# Interface mutations in a minibinder against a Hyphomicrobiales host attachment protein

## The starting design

The starting design is an 86-residue helical minibinder that lies across the strands and adjoining loops of its target, a host attachment protein from Hyphomicrobiales.

Target sequence: MSSIAVHNGAWVLVGDGRRALFFENHGDAEILDLRVIETRVDINPPTRDQGSDAPGRAFASAGSHARSSMGNVDWHELEEERFARAMADRINAAAESGAMKEIVIVAPPRTLGEIRKDLSVKAQGKVAGELDKDFTKHPLPEIEKALALKPAR

Starting binder sequence: MREIIFKVMKEEFKDKISDEELRKIIDELFDNEIFMANAKSLGQMLMMIYTTIAMSLGLLDEYDFTEEISIRLVEKVKKLEEEEEQ

Here is the predicted structure of the unmutated complex.
């Protein structure tokens, strides 16, 4: 997976189970210039109306009296699965509208697997590559350097 | 509005980013038609800008992204708007 080309105009998703940034590459595959076109975060609002909102803090308060787990269900994993589905839905919408011609998805293995599971056929056809890394911990120039194709020489 | 948001974000990221770099990020976001179209409310736009700055600096793990932060950012912007009307 280290030879993925991020062409001019390609989208890049960098995310984890709680945060995601969508970029468009305004550079080329050797010298990337990633421009943020959208961010999503798993916000914990008691009165949130839509979007990537999760019932986090109010929901966590209900669960925090005993433990992070109830029966066979880990509520943190369910929140991360819902977030990954929201990211897949966003990718699906971009593929359907034609706004996105190709995308490289960069996320930890669990998040990546959950996203892949929910991609439409059309969206899957636009995935130019996947990288199972958590780049949310790196500044943008390091991400650009890490995704850049290395010259043959 | 751009200048007000610059002032709010300068306070939020105090000592973490130079004025030159912060202004560059904010100008790039405001000049990006796709980014601006995805911002459906003031609170969402501010949170997207906040997240972008944190990501650009490699500081996402050091910042929380909660509704309280979104509300605080909106309140700071509105306060500065009121001060400009005076």
């Amino acid at each position: 997976m280290s030879s993925i080309a991020v062409h001019n105009g390609a989208w890049v998703l960098v995310g984890d189970g709680r945060r995601a940034l969508f970029f468009e590459n305004h550079g080329d595959a050797e010298i990337l210039d990633l421009r943020v076109i959208e961010t999503r975060v798993d916000i914990n609002p008691p009165t949130r109306d839509q979007g990537s909102d999760a019932p986090g803090r109010a929901f966590a308060s209900a669960g925090s009296h005993a433990r992070s787990s109830m029966g066979n269900v880990d509520w943190h994993e369910l929140e991360e699965e819902r977030f990954a589905r929201a990211m897949a839905d966003r990718i699906n919408a971009a593929a359907e509208s034609g706004a996105m011609k190709e995308i490289v998805i960069v996320a930890p293995p669990r998040t990546l697997g959950e996203i892949r599971k929910d991609l439409s056929v059309k969206a899957q056809g636009k995935v130019a590559g996947e990288l199972d890394k958590d780049f949310t911990k790196h500044p943008l120039p390091e991400i650009e350097k890490a995704l850049a194709l290395k010259p043959a020489r | 509005m751009r200048e007000i948001i610059f002032k709010v974000m300068k306070e939020e990221f105090k000592d973490k980013i130079s004025d030159e770099e912060l202004r560059k990020i904010i100008d790039e976001l405001f000049d990006n038609e796709i980014f601006m179209a995805n911002a459906k409310s003031l609170g969402q736009m501010l949170m997207m800008i906040y997240t972008t700055i944190a990501m650009s600096l490699g500081l996402l793990d050091e910042y929380d992204f909660t509704e309280e932060i979104s509300i605080r950012l909106v309140e700071k912007v509105k306060k500065l708007e009121e001060e400009e009307e005076q």

Binder Asn32 and Asn38 hydrogen bond to the backbone of target Val36 and Ile37, respectively, while binder Ile34, Phe35, Met48, Thr51 and Thr52 pack along the same strand. Binder Met55, Leu60 and Asp61 reach the target loop containing Thr136 and Lys137.

All structures and binding outcomes here are computed, not measured. Each step mutates the baseline, meaning the best binder so far.

## Step 1: Asp61Ser

Binder Asp61, in a loop, forms salt bridges with target Arg19 and Lys137. Introduced into the baseline, Asp61Ser produces no net change in predicted binding. Serine loses both bridges but rests against Lys137, suggesting that these charge pairs contribute little overall. Asp61 is retained.

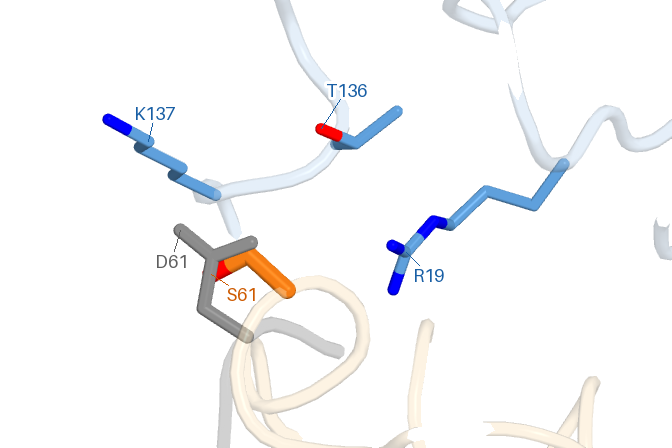
Asp61Ser beside target Arg19, Thr136 and Lys137, with the old side chain gray, the new one orange and target residues blue. Here and below, any dashes link polar atoms that lie close in one sampled model; only those that persist from model to model count as bonds in the text.

## Step 2: Asn38Lys

Binder Asn38, in helix 3, hydrogen bonds to the backbone of target Ile37 and contacts target Glu38. Predicted binding by the Asn38Lys variant trails far behind that of the baseline. No reliable pose emerges, and the mutation is dropped. A short amide probably fits the backbone in a way that lysine cannot, despite the nearby negative charge.

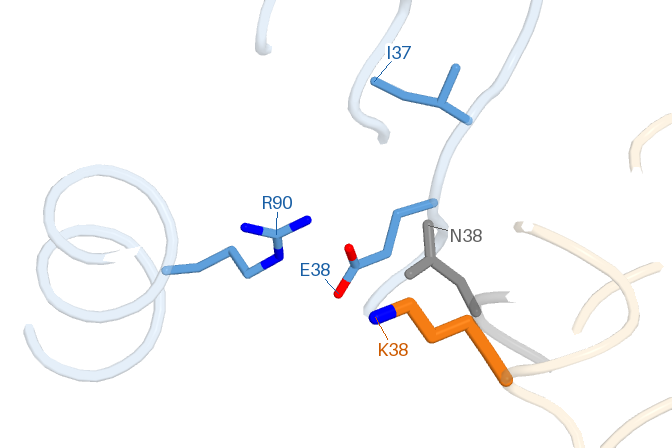
Asn38Lys with target Ile37, Glu38 and Arg90.

## Step 3: Asn38Asp/Met48Arg

Binder Asn38 bonds to the target strand, and Met48, in helix 4, lies against target Glu38. After Asn38Asp/Met48Arg, the binder shows a large loss in predicted affinity. Asp38 trades the backbone bond for a salt bridge with target Arg40 and sits near the like-charged Glu38. Arg48 bonds to the backbone of target Thr39 but approaches Arg40, and binder Ile34 leaves target Ile37. Repulsion and the lost bond may outweigh the new contacts. Neither mutation is kept.

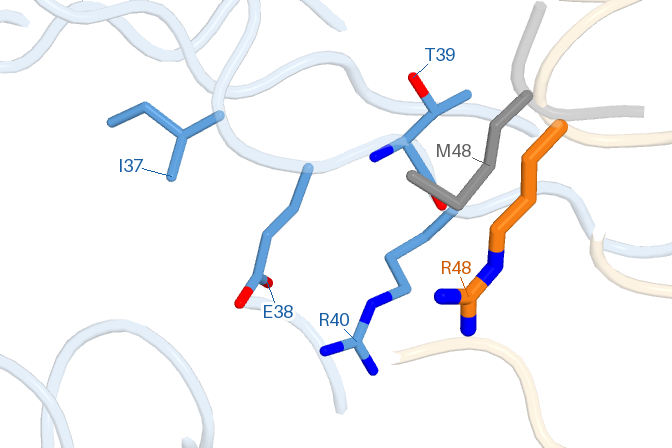
Met48Arg with target Ile37, Glu38, Thr39 and Arg40.

## Step 4: Met48Arg

Here binder Met48, the neighbor of target Glu38, changes alone. If we introduce Met48Arg, the prediction is much looser binding. The binder cannot be placed with confidence, so arginine is harmful even with Asn38 present, possibly because it brings a positive charge near target Arg40. Met48 stays.

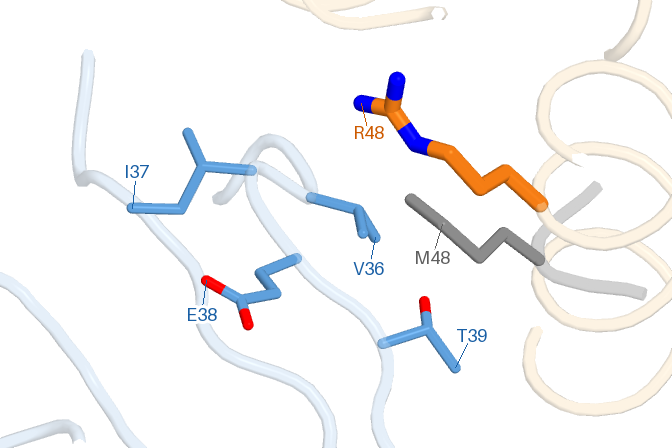
Met48Arg with target Val36, Ile37, Glu38 and Thr39.

## Step 5: Asn38Val/Leu60Arg

Binder Asn38 bonds to target Ile37, while loop residue Leu60 touches target Thr136 and bonds through its backbone to target Arg19. With Asn38Val/Leu60Arg, the binder is expected to bind far less avidly. Its pose is uncertain, and the pair is discarded. Valine has no side-chain hydrogen bond to offer, and arginine may repel Arg19, but the effects cannot be separated.

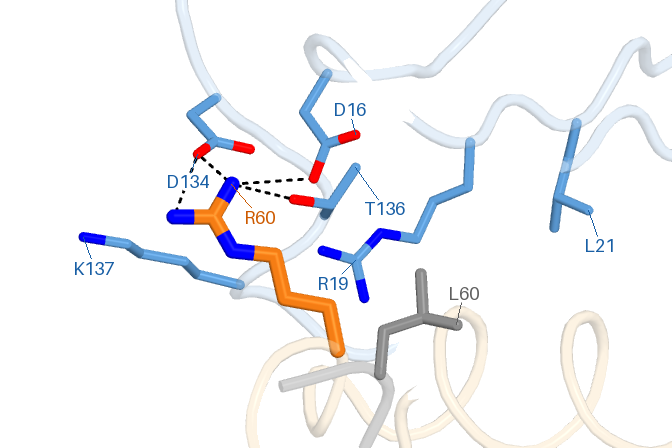
Leu60Arg with target residues including Arg19, Leu21, Thr136 and Lys137.

## Step 6: Leu60Ser/Asp61Glu

Binder Leu60 and Asp61 together engage target Arg19, Thr136 and Lys137. Following Leu60Ser/Asp61Glu, the target is predicted to be bound worse than by the baseline. Ser60 touches Arg19 and bonds to the Thr136 backbone, while Glu61 pairs only with Lys137. Both polar links to Arg19 disappear, as does packing of binder Phe65 on target Val41, and gains elsewhere apparently do not compensate. The baseline stands.

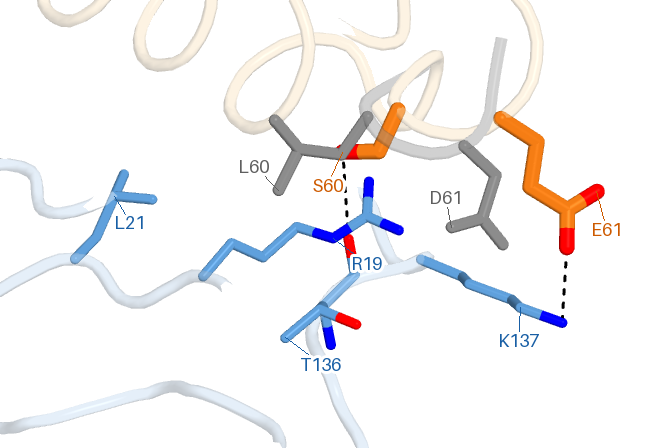
Leu60Ser/Asp61Glu with target Arg19, Leu21, Thr136 and Lys137.

## Step 7: Ile34Lys/Ser70Glu

Binder Ile34, in helix 3, rests on target Ile37, whereas Ser70, in helix 5, has no persistent partner. Introduced into the baseline, Ile34Lys/Ser70Glu produces a gain in predicted binding. Lys34 keeps the Ile37 contact and adds packing and a salt bridge with target Glu24, while Glu70 only grazes target Ile43. Lysine, with its hydrocarbon stem and charged tip, is the likelier contributor, though it is not tested alone. Both mutations are carried forward.

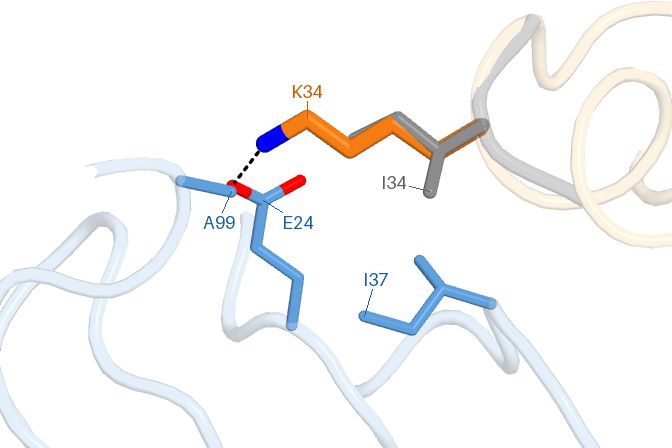
Ile34Lys with target Glu24, Ile37 and Ala99.

## Step 8: Leu29Tyr/Lys34Asn

Binder Leu29, in helix 2, brushes target Val36, and Lys34 spans target Glu24 and Ile37. Modelled binding by the Leu29Tyr/Lys34Asn variant falls far short of the baseline's. No dependable pose results, and the pair is dropped. Asparagine cannot form the salt bridge, and tyrosine may crowd its surroundings, so either could be responsible.

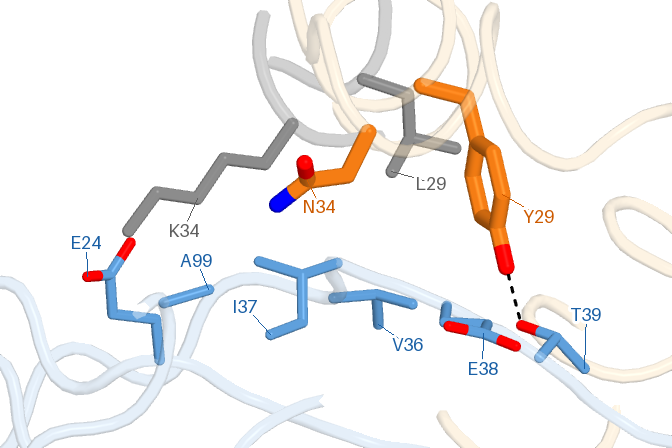
Leu29Tyr/Lys34Asn with target residues including Glu24, Val36 and Ile37.

## Step 9: Thr51Gly/Glu67Asp

Binder Thr51, in helix 4, packs against target Leu21 and Thr39, while Glu67, in helix 5, just reaches target Ile43. After Thr51Gly/Glu67Asp, the binder shows a steep loss in computed affinity. Its placement is unresolved, and neither mutation is kept. Glycine removes a packing side chain and may loosen the helix, although Asp67 could also contribute.

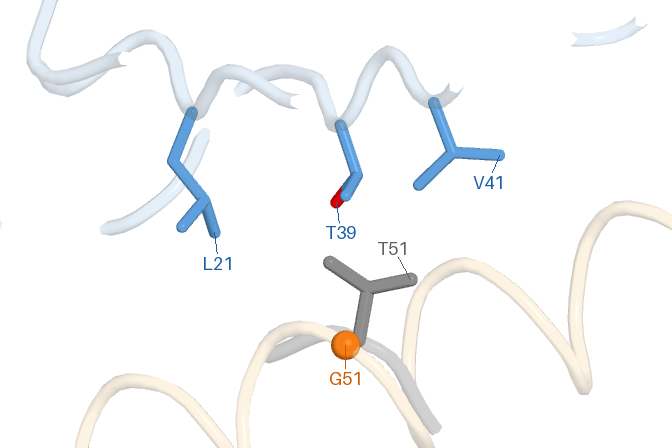
Thr51Gly with target Leu21, Thr39 and Val41.

## Step 10: Phe35Val/Met48Asn

Binder Phe35, in helix 3, covers target Val36 and Ile37, and Met48 contacts target Glu38. If we introduce Phe35Val/Met48Asn, we see much looser modelled binding. Val35 scarcely reaches Ile37, and Asn48 shifts to target Thr39. Binder Lys34 loses its salt bridge and Asn38 its backbone bond, suggesting that the smaller side chains let the binder slip along the strand. The baseline is unchanged.

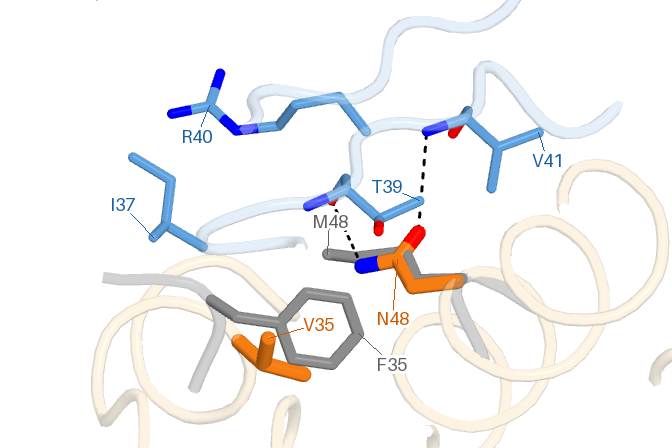
Phe35Val/Met48Asn with target Ile37, Thr39, Arg40 and Val41, the old binder laid onto the new pose.

## Step 11: Asn32Trp/Thr52Ile

Binder loop residue Asn32 bonds to the backbone of target Val36, which Thr52 contacts from helix 4. With Asn32Trp/Thr52Ile, the binder is predicted to bind far less avidly. No trustworthy pose is found, and the pair is set aside. A lost hydrogen bond or excess bulk at either position could explain the result.

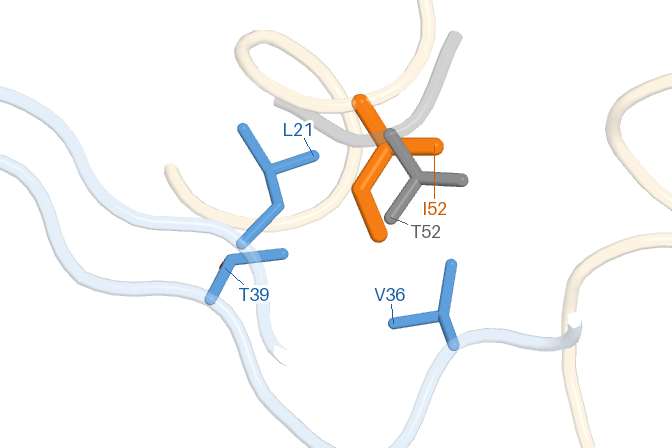
Thr52Ile with target Leu21, Val36 and Thr39.

## Step 12: Gln44Asp/Gly58Gln

Binder Gln44, in helix 4, makes no lasting contact, and loop residue Gly58 skims target Lys137, His138 and Pro139. Following Gln44Asp/Gly58Gln, the target is predicted to be bound better than by the baseline. Asp44 forms a salt bridge with target Arg40, and Gln58 settles against Pro139.

These gains appear to outweigh several costs: binder Lys40 approaches target Arg40, binder Thr52 eases off target Val36, and binder Ser56 loses a backbone bond with target Leu140. Both mutations enter the baseline, their separate contributions unknown.

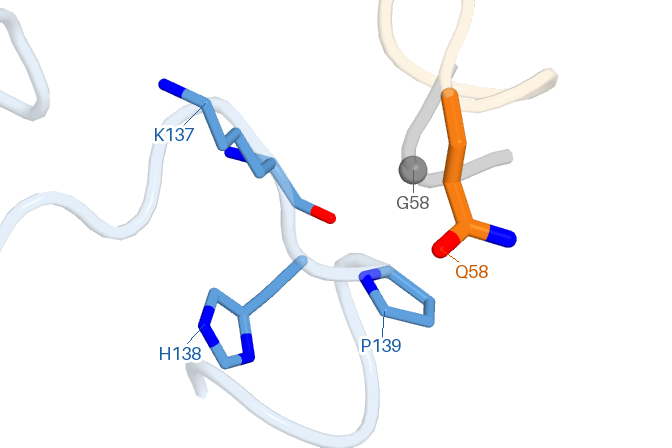
Gly58Gln with target Lys137, His138 and Pro139.

## Step 13: Asn38Glu/Gln58Trp

Binder Asn38 engages target Ile37 and Glu38, and Gln58 lies on target Pro139. Computed binding by the Asn38Glu/Gln58Trp variant trails that of the baseline by a wide margin. The pose is undetermined, and the pair is dropped. Glutamate probably forfeits the backbone bond and repels Glu38, while the effect of tryptophan remains unknown.

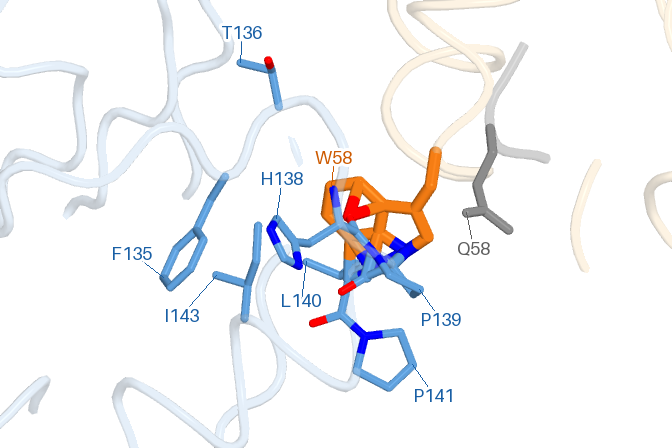
Gln58Trp with target residues including His138, Pro139, Leu140 and Pro141.

## Step 14: Met55His

In the current baseline, binder Met55, in helix 4, contacts target Leu21 and Phe23. After Met55His, the binder shows a gain in predicted affinity. Histidine packs against target Leu21 and Thr136 and hydrogen bonds to the backbone of target His138. Its polar ring seems to suit a site where nonpolar surface meets an available loop backbone. His55 is carried forward.

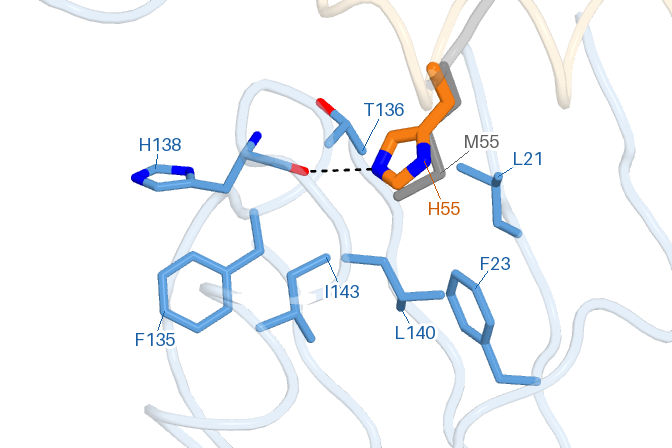
Met55His with target residues including Leu21, Phe23, Thr136 and His138.

## Step 15: Thr52Met

Binder Thr52 now makes only glancing contact with target Val36 and Thr39. If we introduce Thr52Met, the expected result is looser binding. Methionine packs against both residues, but binder His55 loses contact with target Thr136. Filling this space may therefore disturb a more useful neighboring contact. Thr52 stays.

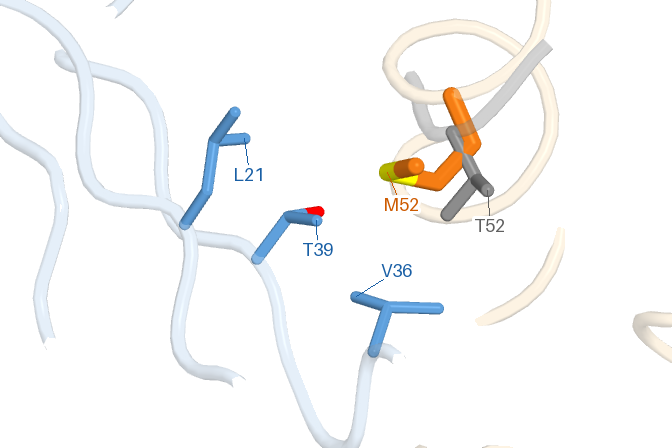
Thr52Met with target Leu21, Val36 and Thr39.

## Step 16: Ala37Gly/Lys78Glu

Binder Ala37, in helix 3, and Lys78, in helix 5, have no consistent target contact. With Ala37Gly/Lys78Glu, the binder is predicted to bind much as before. Neither replacement engages the target, which probably explains the tolerance. The baseline is retained.

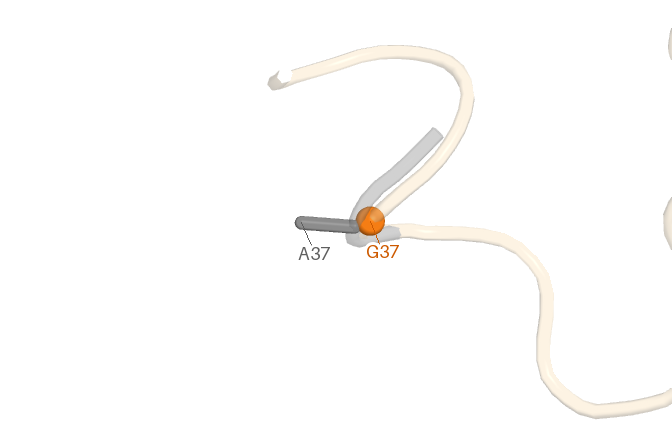
Ala37Gly, with no target residue close enough to be drawn.

## Step 17: Lys16His/Tyr63Phe

Binder Lys16 and Tyr63 lie in loops and lack stable target partners. Following Lys16His/Tyr63Phe, the target is expected to be bound about as well as by the baseline. The new residues likewise stay out of the interface, and neither is adopted.

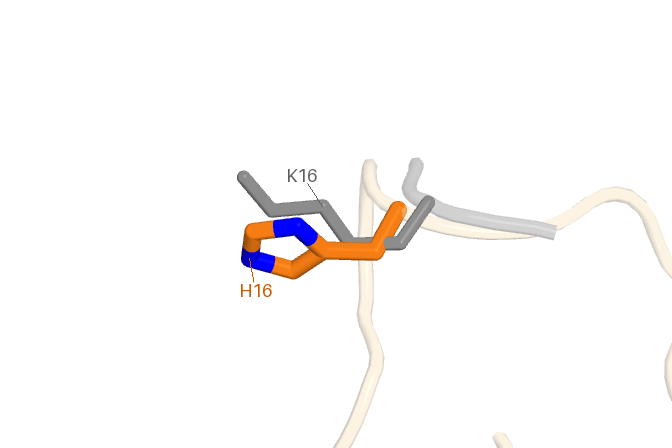
Lys16His, with no target residue near enough to show.

## Step 18: Lys34Leu/Glu67Ala

Binder Lys34 pairs with target Glu24 and rests on target Ile37, while Glu67 lightly touches target Ile43. Introduced into the baseline, Lys34Leu/Glu67Ala produces a large loss in predicted binding. No reliable pose remains, and the pair is discarded. Leucine cannot keep the salt bridge, but the starting design docks with isoleucine here, so that loss may not be the whole explanation. Ala67 may also matter.

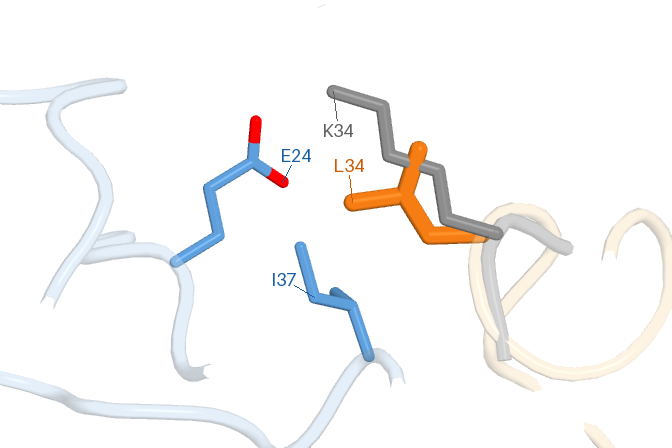
Lys34Leu with target Glu24 and Ile37, the variant laid onto the earlier design's pose.

## The final design

The best design is the baseline from step 14, carrying Ile34Lys/Gln44Asp/Met55His/Gly58Gln/Ser70Glu. Its predicted binding is far better than that of the starting design, and its interface is modelled with confidence.

Final binder sequence: MREIIFKVMKEEFKDKISDEELRKIIDELFDNEKFMANAKSLGDMLMMIYTTIAHSLQLLDEYDFTEEIEIRLVEKVKKLEEEEEQ

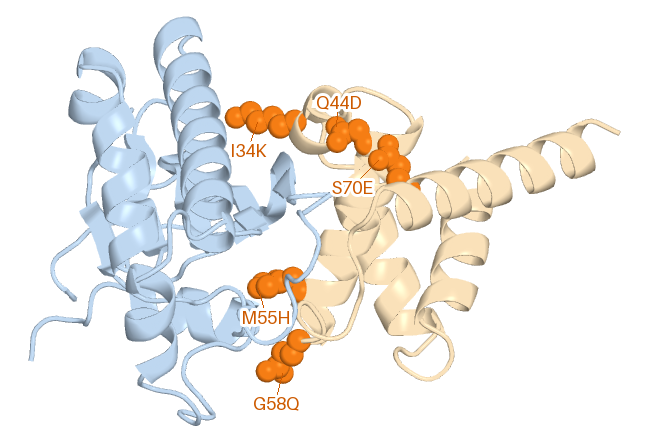
The final complex, with the target pale blue, the binder pale orange and side chains that differ from the start as orange spheres.

## What this target wants from a binder

The predictions favor a binder that holds the target strand from Val36 to Val41 with backbone hydrogen bonds and close packing. Binder Asn38 and Met48 have the clearest support, since single mutations at either are very costly. Paired mutations also suggest keeping an amide at binder position 32, an aromatic ring at 35 and threonine at 51.

Around this core, the favored designs place binder Lys34 against target Glu24, binder Asp44 against target Arg40 and binder Gln58 against target Pro139, although each arrives with a second mutation. Histidine at binder position 55 helps on its own, apparently by combining packing with a bond to the target loop backbone. Binder Leu60 appears worth keeping, whereas the salt bridges of Asp61 are dispensable.

The predictions disfavor replacing binder Asn38, putting arginine at 48, enlarging Thr52, or shrinking positions 35 and 48 together. New contacts appear to offer little when they displace those that keep the binder seated on the strand and loop.